# Substitutions in a minibinder against the organic solvent tolerance-like N-terminal domain-containing protein

The target is a bacterial organic solvent tolerance-like N-terminal domain-containing protein.

Target sequence: MSITLEERQPRTDMEITSIDFQADEAIITAEGNMGEYGRTYASYHLSYNAERTGGTYTAQGRGFLNADSMASGAAVGVWRREGSMLYMDELVNIHDGSQNLGKIVIDGLKRTMVMDVYVLS

Starting binder sequence: SDLFEEIERRLVIVAEVFGKNIPKDMSDDELENLVEKIVKALVENYRDDGDGDDDEVKDIREYAKGELFKKLKELRKENN

Structure prediction before any mutation:
């Protein structure tokens, strides 16, 4: 079945601030302005498959809306790598009870993260 | 019943989004663990204060796990 997904917000460009390769996981941090979620900082904890070309991940994010308020979210997802490119899909629970689906592309050479964020609820 | 239909709607969408990036070499055990995490996240907001008792939510979680596992298993096969 083909499903048309509603965008929560326009495509978002984020910057990768670090990639920390561990023996059993990779930890990726990113930051940027994420529309309705404010100035956002996020961490992605990627577990490896046997070939270290994909797996699952969890993520946490916080967005500063202003001096007195903050958005937060937690995600579960899958990832795969093709060369220096990472492709990730996630389900995100937001602090207000809403849910988003995310489609993320990371370019390891350019140090960029591009996010498409869709409404689930 | 309405909760059941809503969860099924979300499962279809989640499976379609996740399916392209399921690693082909993910074992059934790993996939089952992923499914459990996804379903837990999906139903986190359907606690007792909303739409049913603990038994109904438990039944919906078990149904959702079975259906999502089946869908993602088929999609993992297609990624090969």
């Amino acid at each position: 079945m083909s499903i048309t997904l509603e965008e929560r917000q326009p495509r978002t460009d984020m910057e990768i601030t670090s990639i920390d390769f561990q023996a059993d996981e990779a930890i990726i941090t990113a930051e940027g302005n994420m529309g309705e979620y404010g100035r956002t900082y996020a961490s992605y904890h990627l577990s490896y498959n046997a070939e270290r070309t994909g797996g699952t991940y969890t993520a946490q994010g916080r967005g500063f809306l202003n001096a007195d308020s903050m958005a937060s979210g937690a995600a579960v997802g899958v990832w795969r790598r093709e060369g220096s490119m990472l492709y990730m899909d996630e389900l995100v629970n937001i602090h207000d009870g809403s849910q988003n689906l995310g489609k993320i592309v990371i370019d390891g050479l350019k140090r960029t993260m591009v996010m498409d964020v869709y409404v689930l609820s | 019943s309405d909760l059941f239909e809503e969860i099924e709607r979300r499962l279809v969408i989640v499976a379609e989004v996740f399916g392209k990036n399921i690693p082909k070499d993910m074992s059934d055990d790993e996939l089952e663990n992923l499914v459990e995490k996804i379903v837990k996240a999906l139903v986190e907001n359907y606690r007792d204060d909303g739409d049913g008792d603990d038994d109904e939510v438990k039944d919906i979680r078990e149904y959702a796990k079975g259906e999502l596992f089946k869908k993602l298993k088929e999609l993992r096969k297609e990624n090969n």

No binding experiment stands behind this account: the structures are computed, and every effect on binding is a model's prediction.

## N45S

The first design replaces N45, in the second helix of the binder, with serine. The starting sequence serves as the baseline, and against it predicted affinity is essentially unchanged. The side chain of N45 hydrogen-bonds to the backbone of target G97. The shorter S45 makes no lasting contact with the target, while the neighboring A41 gains a contact with target L91. The lost hydrogen bond probably contributes little to the prediction, or the small gain at A41 offsets it. N45 stays in the baseline.

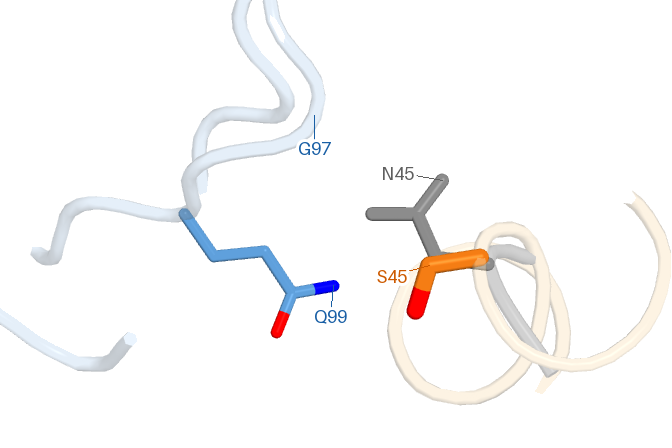
Close-up of N45S, with the old side chain in gray, the new one in orange and target residues G97 and Q99 in blue. Here and below, any dashes link polar atoms that lie close in one sampled model; some don't hold up in repeat predictions, and the text doesn't count them.

## A41L

Here A41, also in the second helix, becomes leucine. The substitution is predicted to be advantageous, by a plain margin. In the baseline, A41 meets the target through its own backbone, which hydrogen-bonds to N93 and Q99. L41 keeps both of these bonds and adds side-chain contacts with A75, V76, L91 and N93 on the target's strands. A likely reason is that the larger nonpolar side chain covers nonpolar target surface that alanine is too small to reach. L41 is carried forward into the new baseline.

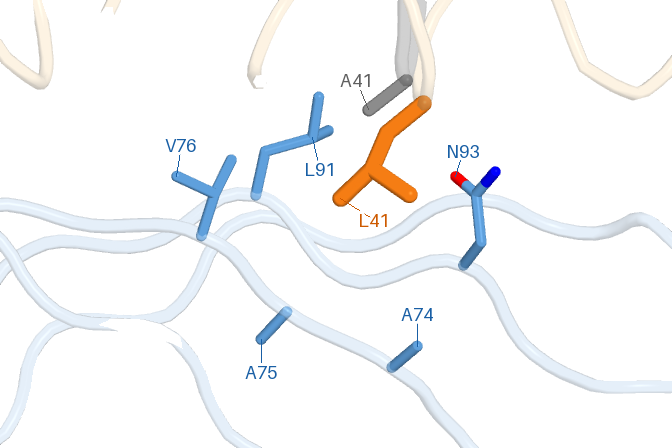
Close-up of A41L with target residues A74, A75, V76, L91 and N93.

## L41Y/L42H

This design changes two adjacent residues of the second helix, turning the newly introduced L41 into tyrosine and L42 into histidine. The modelled interaction gets much weaker. Y41 still touches A75, V76 and N93 and gains A74, but it loses L91 and its backbone hydrogen bond to Q99. At the next position, L42 packs against target L91 and hydrogen-bonds to Q99 through its backbone; H42 keeps only a marginal contact with Q99. Both changes therefore remove contact with L91, and replacing a nonpolar side chain with the more polar histidine plausibly adds to the cost. The two substitutions are not separated, so the blame cannot be divided between them. Both leucines remain.

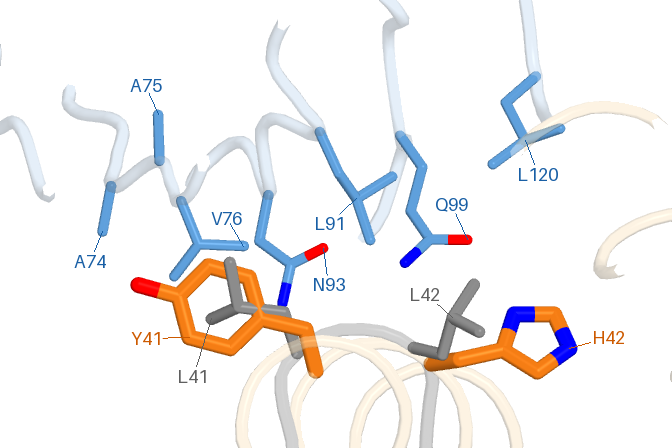
Close-up of L41Y/L42H with target residues A74, A75, V76, L91, N93, Q99 and L120.

## N21M

N21 lies in the loop between the two helices, and this design makes it methionine. The substitution is predicted to be tolerated, with no real change in affinity. N21 hydrogen-bonds to target R80 and D89 and rests against R80. M21 gives up the hydrogen bonds but spreads over V78, W79, R80, Y87 and D89. Binder residues V17 and P23 also lose their contacts with L101 and G55, respectively. One reading is that the broader contact of a flexible nonpolar side chain compensates for the lost polar interactions. N21 is retained.

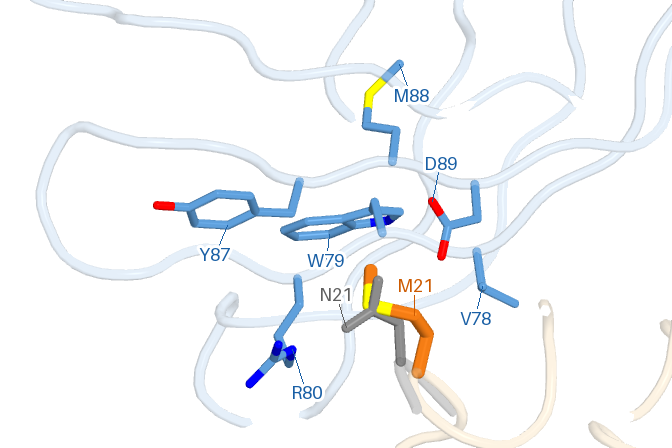
Close-up of N21M with target residues V78, W79, R80, Y87, M88 and D89.

## R9W

In the first helix, R9 is exchanged for tryptophan. Predicted affinity neither rises nor falls appreciably. The side chain of R9 hydrogen-bonds to the backbone of target L120, whereas W9 finds no stable partner on the target. Elsewhere, I13 gains a contact with L5, and the binder's D25 comes close to target E51, which carries the same negative charge. The flat outcome suggests that the arginine's hydrogen bond carries little weight here. The baseline keeps R9.

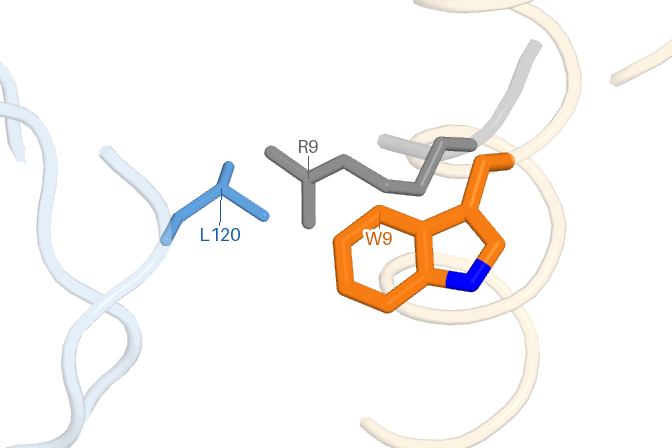
Close-up of R9W with target residue L120.

## I13Y/L34F

Two nonpolar residues are enlarged together: I13 in the first helix becomes tyrosine, and L34 in the second becomes phenylalanine. The pair is computed to be neutral. Y13 retains the contacts of I13 with I3 and L120 and adds L5, a loop residue of the target. F34 retains T56 and V78 and adds V76 and G77, while the neighboring I38 reaches L91. The added contacts bring no predicted gain, and the contacts alone do not show why. Since the substitutions are tested only as a pair, opposing effects could also be hidden. Neither is carried forward.

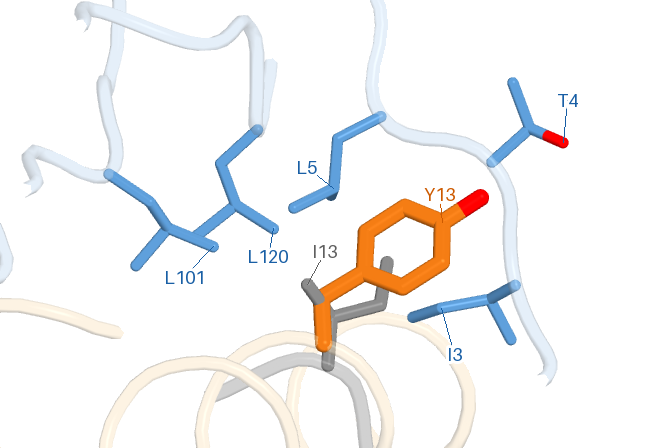
Close-up of I13Y with target residues I3, T4, L5, L101 and L120.

## L41K

This design returns to position 41 and replaces its leucine with lysine. It is expected to bind about as well as the baseline. K41 touches the same four target residues as L41, namely A75, V76, L91 and N93, and keeps the backbone hydrogen bonds to N93 and Q99. The hydrocarbon part of lysine can plausibly stand in for leucine against this surface, leaving its charge with little net effect. L41 stays in place.

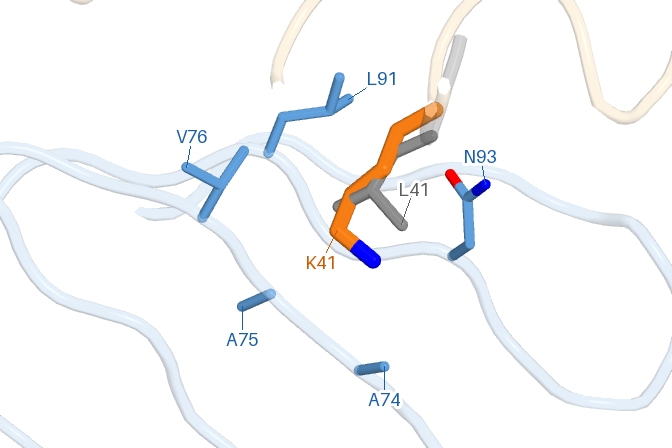
Close-up of L41K with target residues A74, A75, V76, L91 and N93.

## V14Y

V14 sits in the first helix, and the substitution here is tyrosine. It is predicted to be damaging, by a plain margin. V14 makes only marginal contact with target L101 and L120. Y14 makes far more of its own: it packs against L91 and L120 and hydrogen-bonds to Q99. Its surroundings change as well. K37 gains T58, and N45 gains contacts with Q99 and S121, but R10 loses L120, L41 loses its backbone hydrogen bond to Q99, and L42 loses L91. The larger ring probably displaces neighbors whose contacts are worth more than those it brings. V14 is kept.

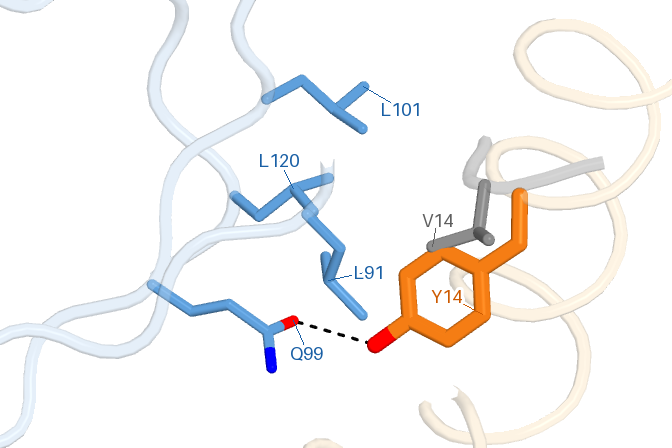
Close-up of V14Y with target residues L91, Q99, L101 and L120.

## R9S

R9 is replaced once more, this time with serine. The modelled interaction is no stronger and no weaker than that of the baseline. As with tryptophan, the hydrogen bond to the backbone of L120 disappears and no lasting target contact takes its place. A small polar residue and a large aromatic one thus give the same result, which supports the inference that this hydrogen bond matters little to the prediction. R9 remains.

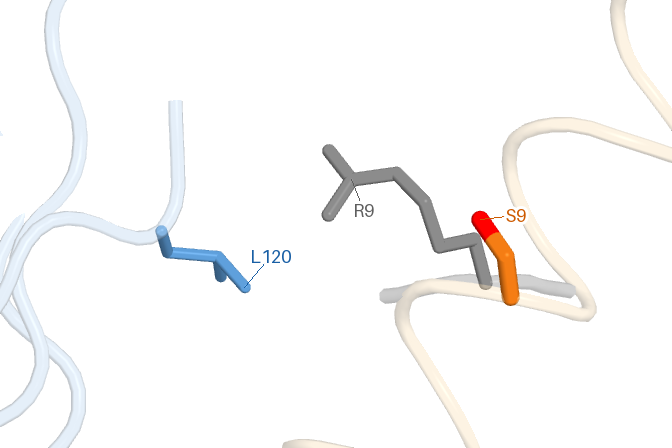
Close-up of R9S with target residue L120.

## E16M

Also in the first helix, E16 becomes methionine. Predicted affinity holds level. E16 rests against target I3; M16 does the same and extends to L5. Exchanging a charged side chain for a nonpolar one suits these two nonpolar residues in principle, but the extra contact is probably too small to register. The baseline is unaltered.

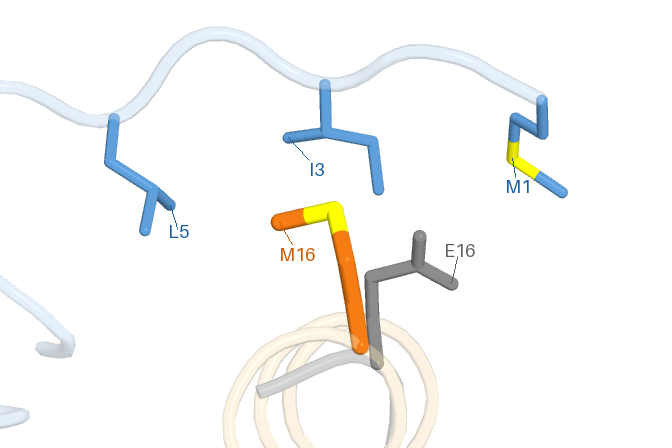
Close-up of E16M with target residues M1, I3 and L5.

## V12Y/E44L

This design combines V12Y in the first helix with E44L in the second. Together they are predicted to be tolerated, leaving affinity about where it was. V12 only grazes target I3, and Y12 has no lasting contact at all. E44 hydrogen-bonds to N93, a bond that leucine's nonpolar side chain cannot replace, so L44 touches N93 only lightly. V17 also loses L101, P23 loses G55, and L42 loses its backbone hydrogen bond to Q99. So many losses without a predicted penalty are not explained by the contacts. Neither change is adopted.

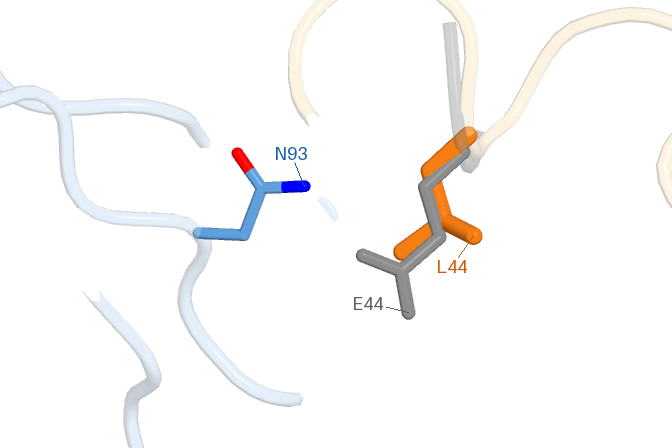
Close-up of E44L with target residue N93.

## V14W/P23T

Here V14 becomes tryptophan while P23, in the loop, becomes threonine. The design is expected to be a much weaker binder. W14 packs against L91 and L120, which V14 does not do. P23 rests on target G54 and G55, but T23 only skims N49. Among the neighbors, N21 gains V78, E30 gains N49 and K37 gains T58; F18 loses L91, and both L41 and L42 lose their backbone hydrogen bonds to Q99. As with tyrosine, a bulky ring at position 14 probably disturbs the residues around it, although the share due to P23T is unknown. V14 and P23 both stay.

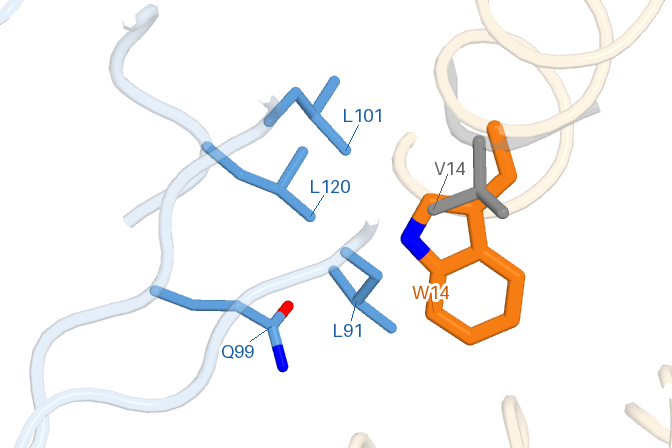
Close-up of V14W with target residues L91, Q99, L101 and L120.

## R10K/K20P

R10 in the first helix becomes lysine, and K20 in the loop becomes proline. The combination is computed to be favorable, by a plain margin. R10 hydrogen-bonds to Q99 and packs against L120; K10 preserves both interactions and adds a hydrogen bond to S121. Position 20 has no lasting target contact before or after the change, and I13 loses its contact with I3. The additional polar contact of K10 may help, but proline could also act by stiffening the loop, and the two are never tested apart. K10 and P20 both enter the baseline, joining L41.

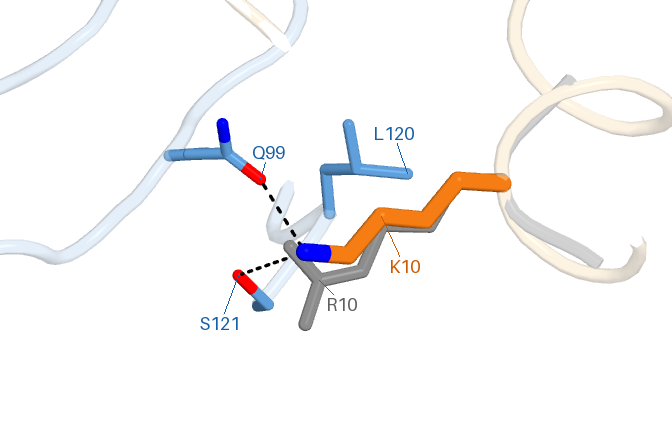
Close-up of R10K with target residues Q99, L120 and S121.

## N21R

The loop residue N21 is now replaced with arginine. Predicted affinity stays about the same. N21 hydrogen-bonds to R80 and D89 and packs on both. R21 reaches V78, W79, R80, Y87 and D89 and forms a salt bridge with D89, but it also lies near K103, another positive charge. The attraction to D89 may be offset by repulsion from K103 and by the loss of the original hydrogen bonds. N21 is retained.

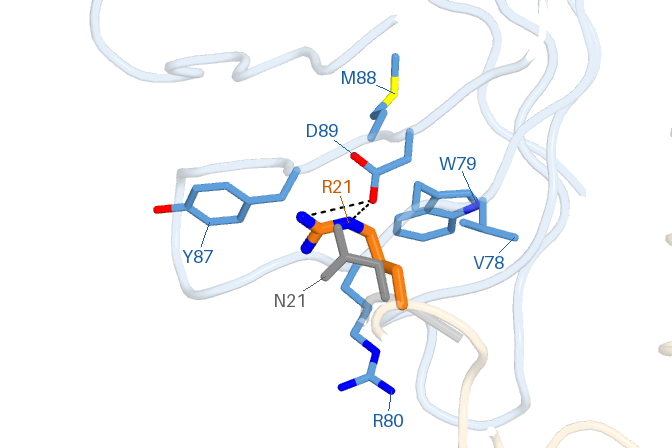
Close-up of N21R with target residues V78, W79, R80, Y87, M88 and D89.

## V12E/I38Y

This design pairs V12E in the first helix with I38Y in the second. It is predicted to be damaging, and plainly so. E12 grazes I3 much as V12 does. I38 packs on V76, while Y38 covers V76, G77 and L91. At the same time, F18 of the binder gives up V76 and G77 and shifts to D89 and L101, and V17 loses L101. The bulk of Y38 may push F18 aside, but with two substitutions made at once, that remains a suggestion. The baseline keeps V12 and I38.

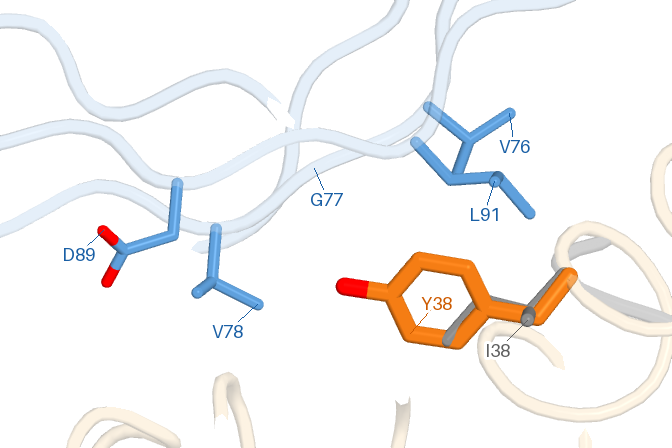
Close-up of I38Y with target residues V76, G77, V78, D89 and L91.

## N45S on the K10/P20/L41 background

Serine at position 45 is tried again, now in the updated baseline. The modelled strength of the interaction barely moves. The side-chain hydrogen bond to the backbone of G97 is lost again, and S45 makes no lasting contact; I13 regains I3. The repeated result suggests that this hydrogen bond is dispensable in either background. N45 stays.

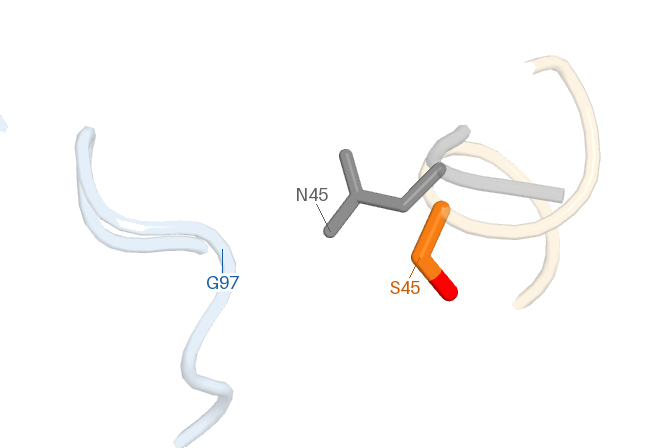
Close-up of N45S with target residue G97.

## The final design

The best design overall carries A41L, R10K and K20P, and its predicted affinity is far above that of the starting sequence.

Final binder sequence: SDLFEEIERKLVIVAEVFGPNIPKDMSDDELENLVEKIVKLLVENYRDDGDGDDDEVKDIREYAKGELFKKLKELRKENN

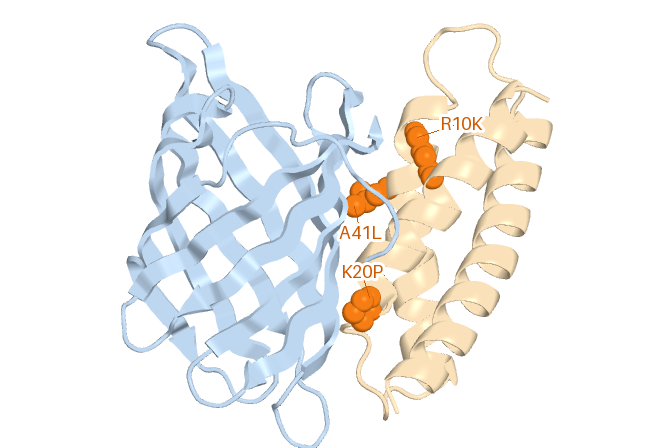
The whole final complex, with the target in pale blue, the binder in pale orange and the side chains that differ from the start as orange spheres.

## What this target wants from a binder

The predictions favor a second helix that lays nonpolar side chains against the target's strands around A75, V76 and L91. Position 41 needs length: leucine improves on alanine, and lysine serves equally well, so hydrocarbon reach seems to matter more than charge. Leucine at position 42 is worth keeping for its contact with L91, although the loss seen with histidine is shared with L41Y.

In the first helix, position 10 suits a long, basic side chain that can hydrogen-bond to Q99 and pack on L120. Lysine also reaches S121, but its advantage over arginine is not isolated from K20P. Position 14 favors a compact residue such as valine. Tyrosine there is predicted to be harmful on its own, and tryptophan is found in a much weaker design alongside P23T. Position 38 also calls for caution with aromatic bulk, again with doubt, because I38Y is tested only with V12E. F18 covers V76, G77, V78, E90 and L91 in the final model, but it is never varied, so its importance is untested.

Other positions are more forgiving. Residues 9, 16, 21 and 45 accept quite different side chains with little predicted change, even when hydrogen bonds are lost. They leave room for other design needs.

The broader lesson is that a new contact is not a gain in itself. The predictions favor filling uncovered nonpolar surface, as L41 does, and disfavor bulk that makes contacts of its own while disturbing its neighbors, as Y14 appears to do.